Nanobody mutations against a Blastomonas ACT domain protein

An arginine on a helix of this ACT domain protein from Blastomonas marked one end of the binding site, which ran along that helix and onto a neighbouring strand. All structures here were computed, and every statement about binding rests on a prediction of the interface, not a measurement.

Target sequence: MSCENWRFEVEAMIDPQSLLRVLGYFAQRSVVPDALQMRVGDDKMTISLTVSDLARAHALIVAAKLEQIVLVQSVRLDELEQTERERAAA

Starting nanobody: QVQLQESGGGLVQPGGSLRLSCAASGRDFIILAASWFRQAPGKEREFVATADLIDGSTFYADSVQGRFTVSRDNAKNTVYLQMNSLKPEDTAVYYCAILAREGGGVLRVYWGQGTQVTVSS

Folding the sequences together gives this model.
């Protein structure tokens, strides 16, 4: 079974709970993202998370669950090379 | 645009079997993984089964382990969920989700419309 490194890009409603609900999912699964960045734009929040050593089939589960959070509008993924993950974490 | 068409749901007695299908169509896309989720009325959509379509590995929720099997038909871009030994608690709308890349290189999850499975005597 192959494990990969991922960047999740989450767009969410501008709401005090948006970041907490996204992070709560990872906490519920006892997963600590390698890096987290959040920005508030004009009409949405963007939450970027990097996660290491996650099988592709499990990345789908994570993304699908994140999309079910009522405040989340969309989720996109990038598969990362090791170098990209180190840059994102910095 | 990637589109998913689910089929195969229906009414079945406890102990029975059903096979769900999820056919993906569209232009310029590659499917990397496929999953099945289900949602009973008043409950959150829950994970059922997933498959890595590149390396063939599979993973199942504990509640369906040993009874459900995910498979694929590469020639048709179709993923299946074989459901055996069905129980009333399996009653739900079943959704297919795929991890796919369209032109441009970003990966997204695409969902089907859902198909109803009802298990009752």
């Amino acid at each position: 079974m192959s494990c990969e490194n991922w960047r999740f890009e989450v767009e969410a409603m501008i709401d005090p709970q948006s970041l907490l609900r996204v992070l709560g999912y990872f906490a519920q699964r006892s997963v600590v993202p390698d890096a987290l960045q959040m920005r508030v734009g004009d009409d949405k929040m963007t939450i970027s998370l990097t996660v290491s050593d996650l099988a592709r089939a499990h990345a789908l589960i994570v993304a699908a669950k994140l999309e079910q959070i009522v405040l989340v509008q969309s989720v996109r993924l990038d598969e990362l090379e090791q170098t990209e993950r180190e840059r994102a974490a910095a | 645009q990637v589109q998913l068409q689910e089929s195969g749901g229906g009414l079945v007695q406890p102990g029975g079997s059903l096979r769900l299908s999820c056919a993906a169509s569209g232009r310029d896309f590659i499917i990397l993984a496929a999953s099945w989720f289900r949602q009973a009325p008043g409950k959150e959509r829950e994970f059922v089964a997933t498959a890595d379509l590149i390396d063939g590995s599979t993973f199942y929720a504990d509640s369906v382990q040993g009874r459900f099997t995910v498979s694929r038909d590469n020639a048709k871009n179709t993923v299946y969920l074989q459901m055996n030994s069905l129980k009333p608690e399996d009653t739900a709308v079943y959704y297919c989700a795929i991890l796919a890349r369209e032109g441009g290189g970003v990966l997204r999850v695409y969902w089907g419309q859902g198909t109803q499975v009802t298990v009752s005597s």

Numbering is sequential along each chain, not an antibody scheme. Every mutation was in the binder, and each variant was built on and compared with the current lead.

1. In p.Ile31Glu/p.Gly105Leu/p.Leu107Phe, only CDR3 Leu107 had made steady contacts, resting against target Trp6 and Leu77 and pairing backbones with the latter. Predicted affinity increased, making this the current lead. Phe107 kept the backbone hydrogen bond, and Leu105 brushed the same strand. Binder Leu32 reached target Trp6, and binder Glu102 formed a salt bridge with target Arg76. These contacts may explain the gain, but no single mutation can be credited.

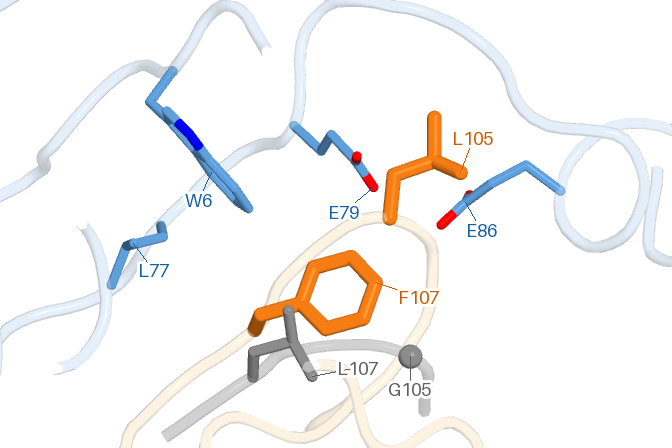
Mutations p.Leu107Phe/p.Gly105Leu, with old side chains gray, new ones orange, and target Trp6, Leu77, Glu79 and Glu86 blue. Throughout, dashed lines are the polar contacts of just the one model drawn; some don't hold up in repeat predictions, and the text doesn't count them.

2. p.Ala33Asp replaced a CDR1 methyl group lying against target Ala57 and Leu60. Computed binding went down sharply. The complex could not be modelled reliably, probably because burying a carboxylate against nonpolar residues strips away its water without offering a partner.

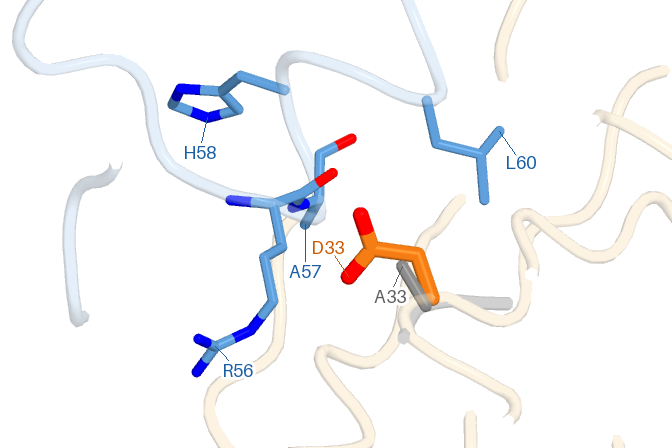
Mutation p.Ala33Asp overlaid on the earlier pose, beside target Arg56, Ala57, His58 and Leu60.

3. p.Ser57Asn/p.Ala97Ser changed a CDR2 serine that grazed target Met1 and a CDR3 alanine that grazed target Leu60. The pair was predicted to be very damaging, and no dependable binding mode emerged. A hydroxyl near the leucine may have been unfavorable, though such light contacts explain little.

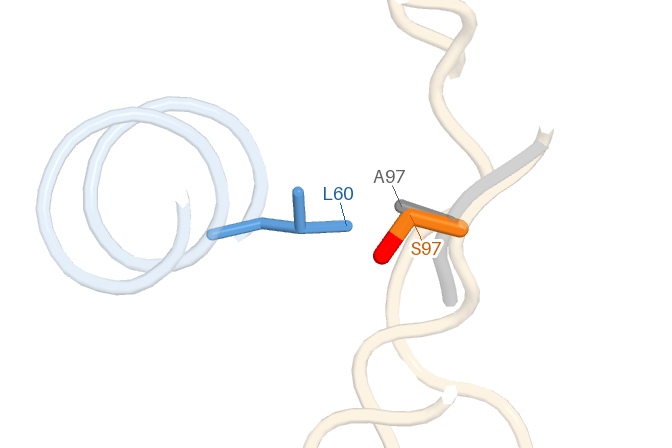
Mutation p.Ala97Ser superimposed on the earlier pose, near target Leu60.

4. p.Ala97Trp put the largest side chain in place of that same alanine beside target Leu60. Predicted affinity decreased steeply. The nanobody's placement became uncertain, plausibly because an indole ring had no room against the helix.

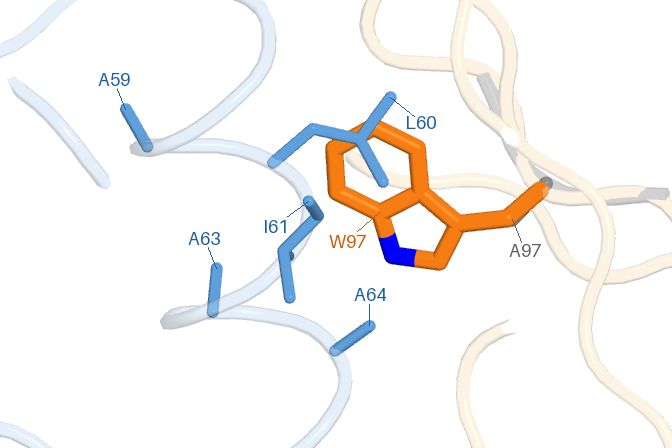
Mutation p.Ala97Trp laid onto the earlier pose, facing target Leu60, Ala63 and Ala64.

5. p.Ser35His/p.Val106Ile/p.Phe107Tyr enlarged residues that had met target Leu60, Arg76 and the Leu77 backbone, respectively. This variant was expected to be a much weaker binder, and it gave no trustworthy complex. Histidine may have crowded target Leu60, but the CDR3 mutations could also have been responsible.

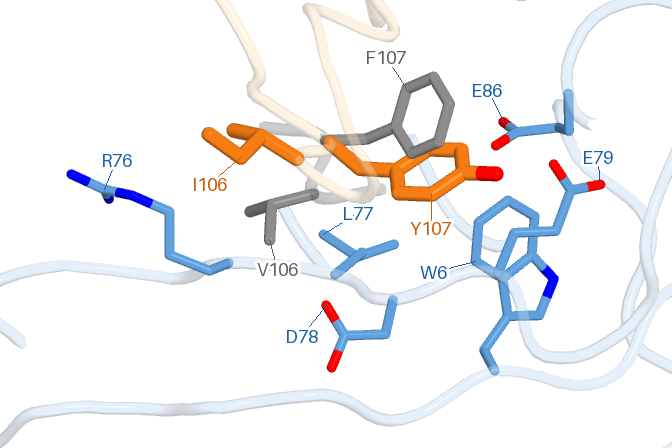
Mutations p.Phe107Tyr/p.Val106Ile on the earlier pose, with target Trp6 and Arg76 through Glu79.

6. p.Asp52Asn neutralized a CDR2 residue that lay against target Arg56 and formed a salt bridge with it. Computed binding fell a long way, leaving no reliable pose. Since asparagine is nearly the same shape as aspartate, the missing charge was the likely cause.

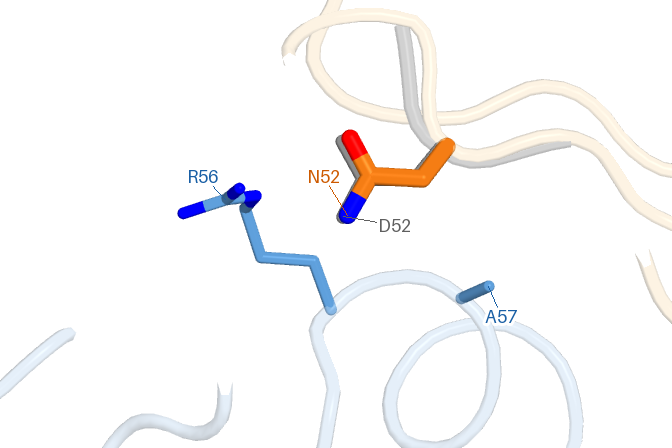
Mutation p.Asp52Asn overlaid on the earlier pose, next to target Arg56 and Ala57.

7. p.Ile30Phe/p.Asp55Tyr introduced two aromatic rings. Ile30 had no stable partner, while Asp55 hydrogen-bonded to the target's Ser2 backbone and paired with its Arg56. Predicted affinity decreased greatly. Tyr55 leaned on target Ser2, and binder Asp52 and Ile54 also lost hold of the arginine. Disruption of that cluster probably mattered, although neither mutation was tried alone.

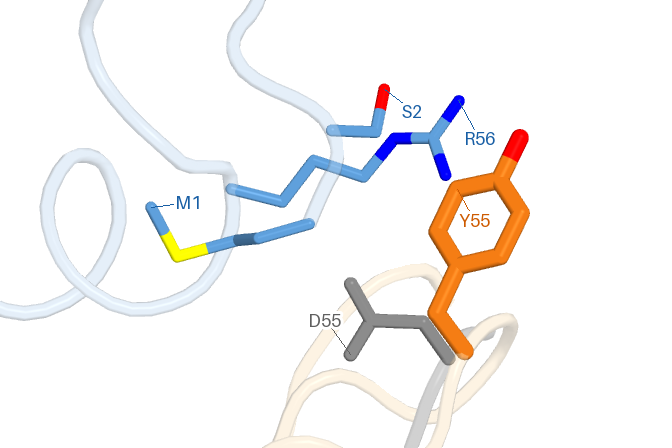
Mutation p.Asp55Tyr with target Met1, Ser2 and Arg56.

8. p.Thr50Asp/p.Arg101Tyr altered a CDR2 threonine resting on target Ala57 and Ile61, plus a CDR3 arginine without lasting contacts. The combination was predicted to be severely damaging. With no credible complex to inspect, one possible explanation was the cost of placing a charge on the helix's nonpolar face.

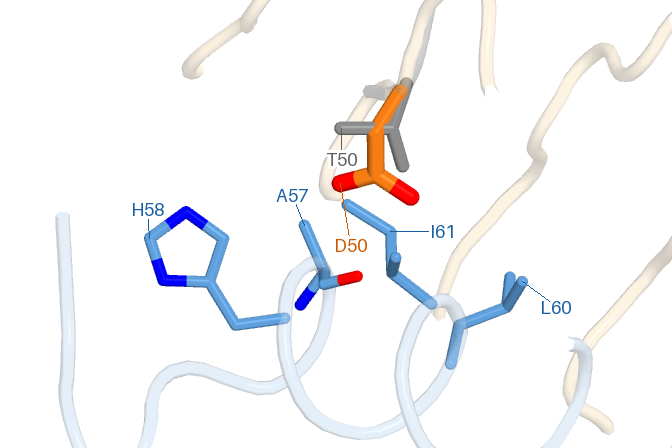
Mutation p.Thr50Asp on the earlier pose, among target Ala57, His58, Leu60 and Ile61.

9. p.Leu99Asn/p.Phe107His made CDR3 more polar. Leu99 had spanned target Leu60 and Leu77, and Phe107 had bonded to the latter's backbone. Computed binding went far down, and the docking became unreliable. Losing the hydrophobic bridge between helix and strand may have contributed.

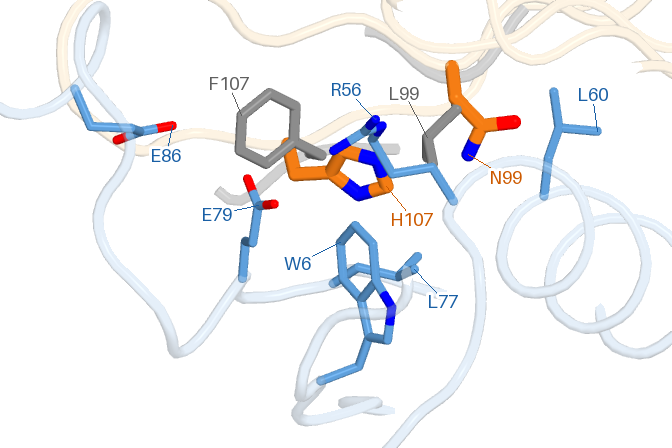
Mutations p.Leu99Asn/p.Phe107His superimposed on the earlier pose, around target Trp6, Leu60 and Leu77.

10. p.Ala33Leu/p.Asp52Leu/p.Asp55Thr enlarged the alanine facing target Ala57 and Leu60 and removed both aspartates paired with target Arg56. A far weaker binder was expected, with no well-defined pose. Charge loss would fit variant 6, and crowding at binder position 33 may have added to it.

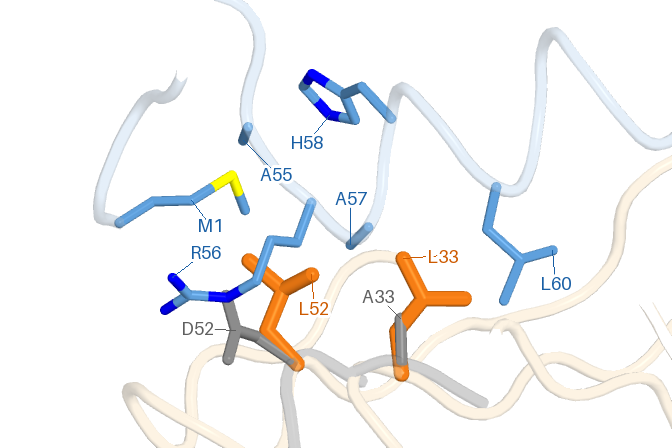
Mutations p.Ala33Leu/p.Asp52Leu laid onto the earlier pose, near target Arg56, Ala57 and Leu60.

11. p.Ile98Gln/p.Val109Ile changed CDR3 residues that had skimmed target Leu60 and rested on target Ala63, respectively. Predicted affinity dropped sharply. Gln98 made no steady contact, while Ile109 reached target Leu60, Ala63, Ala64 and Glu67. These contacts did not explain the loss; perhaps Ile98 had supported the loop's shape.

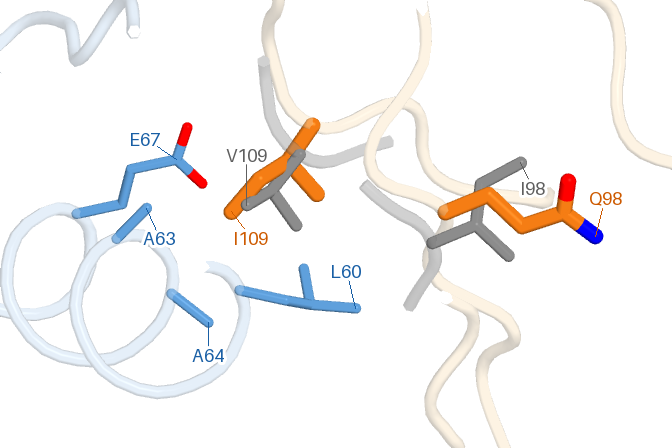
Mutations p.Val109Ile/p.Ile98Gln with target Leu60, Ala63, Ala64 and Glu67.

12. p.Ser57Gly removed the CDR2 side chain that lightly touched target Met1. It was predicted to be advantageous and was carried into the current lead. Gly57 still grazed that methionine, binder Asp55 now lay against it, and binder Thr50 regained a hydrogen bond to the target's Ala57 backbone, lost in variant 1. Glycine's backbone freedom may have let the loop settle better.

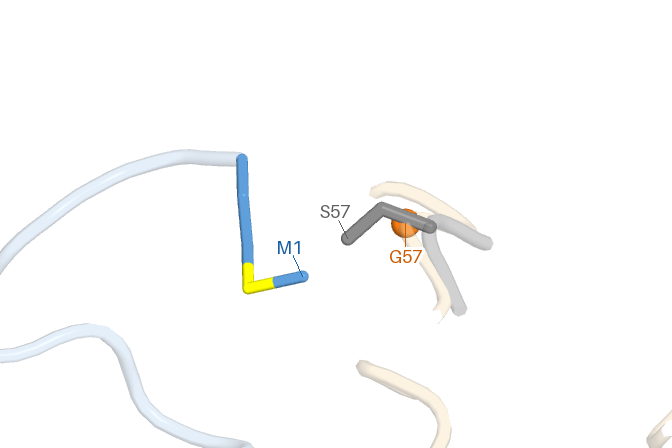
Mutation p.Ser57Gly beside target Met1.

13. p.Ile30Ser/p.Ser35Ala trimmed two CDR1 residues, the first without a regular partner and the second against target Leu60. Computed binding went up, and both mutations joined the current lead. Ala35 kept the leucine contact, while Ser30 stayed free. Dropping a hydroxyl beside a nonpolar surface could have helped, but the two effects were not separated.

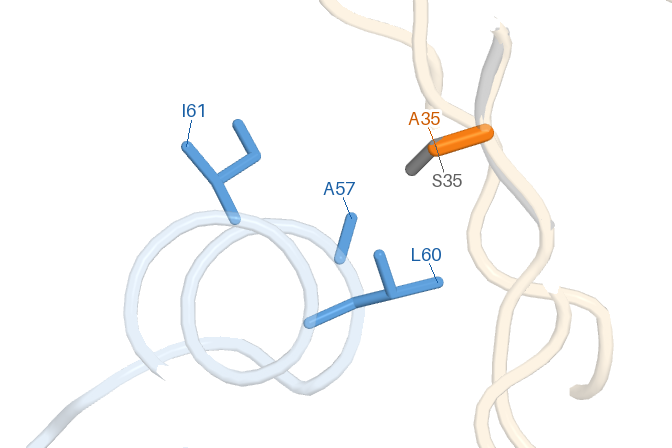
Mutation p.Ser35Ala with target Ala57, Leu60 and Ile61.

14. p.Leu32Ile/p.Leu99Ile/p.Arg108Lys made three conservative swaps. Leu32 had touched target Trp6 and Arg56, Leu99 target Leu60 and Leu77, and Arg108 the like-charged target Arg76. Predicted affinity decreased drastically, and no convincing complex formed. Isoleucine branches closer to the backbone than leucine, which may have spoiled the fit at either site.

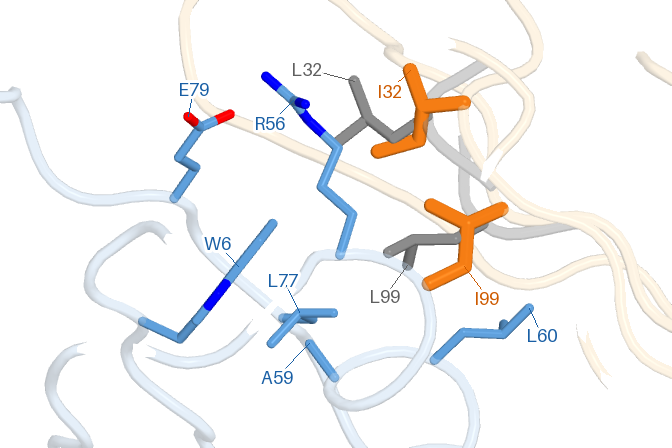
Mutations p.Leu99Ile/p.Leu32Ile among target Trp6, Arg56, Leu60 and Leu77.

15. In p.Thr50Val/p.Phe107Met/p.Val109Ile, the original residues had contacted target Ala57 and Ile61, the target's Leu77 backbone, and target Ala63, respectively. The variant was expected to be a weaker binder. Met107 and Ile109 both packed more broadly, but Val50 lost the threonine's hydrogen bond and its contact with target Ile61, and binder Leu32 left target Trp6. Those losses may have outweighed the added packing.

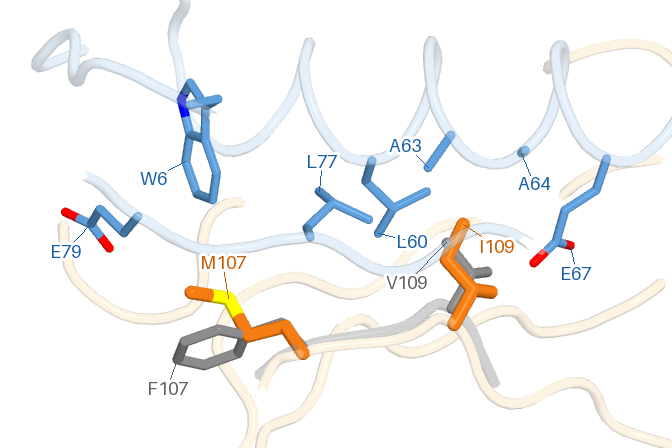
Mutations p.Phe107Met/p.Val109Ile with target Trp6, Leu60, Ala63, Ala64, Leu77 and Glu79.

16. p.Asp52Tyr exchanged a salt-bridge partner of target Arg56 for an aromatic residue. Computed binding went down heavily. Tyr52 lay against target Ala55 and Ala57 instead, while binder Leu32 lost its packing and binder Thr50 its hydrogen bond. New backbone bonds elsewhere apparently could not compensate, again suggesting a need for negative charge here.

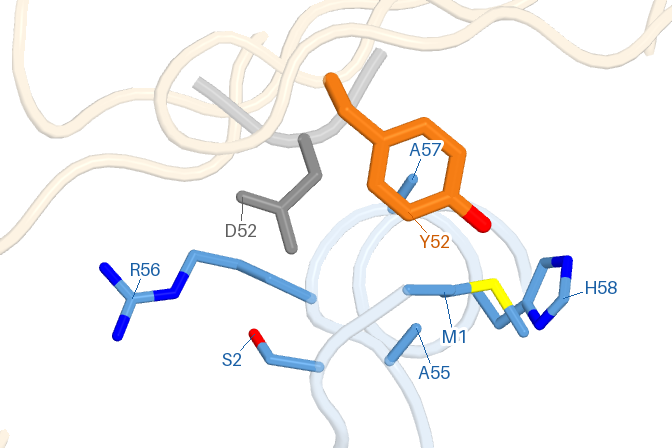
Mutation p.Asp52Tyr near target Ala55, Arg56 and Ala57.

The best design overall was variant 13, predicted to bind far more strongly than the starting nanobody. It carried p.Ile30Ser/p.Ile31Glu/p.Ser35Ala/p.Ser57Gly/p.Gly105Leu/p.Leu107Phe.

Final sequence: QVQLQESGGGLVQPGGSLRLSCAASGRDFSELAAAWFRQAPGKEREFVATADLIDGGTFYADSVQGRFTVSRDNAKNTVYLQMNSLKPEDTAVYYCAILAREGGLVFRVYWGQGTQVTVSS

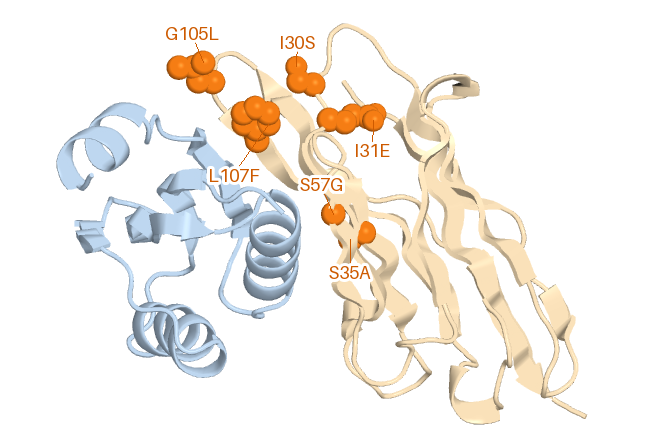
The final complex, with the target pale blue, the binder pale orange and side chains differing from the start as orange spheres.

For this target, the predictions favored acidic partners for its arginines: binder Asp52 at target Arg56, the best-supported requirement, with binder Asp55 nearby, and binder Glu102 at target Arg76. Around target Leu60 they favored a close nonpolar fit, with alanines at binder positions 33, 35 and 97 and leucine at 99. The binder's Phe37, Phe47, Phe59, Val109 and Trp111 covered more of the helix, and its Leu32 linked target Trp6 and Arg56.

They also favored a hydrogen-bonding threonine at binder position 50, glycine at 57, and backbone pairing between 107 and target Leu77, which survived with leucine, phenylalanine or methionine. The clearest things to avoid in the binder were removing the charge at 52, putting an acid at 33 and adding bulk at 97. Polar residues at 98 or 99 and isoleucine at 32, 99 or 109 were disfavored too, though they were tried only alongside other mutations.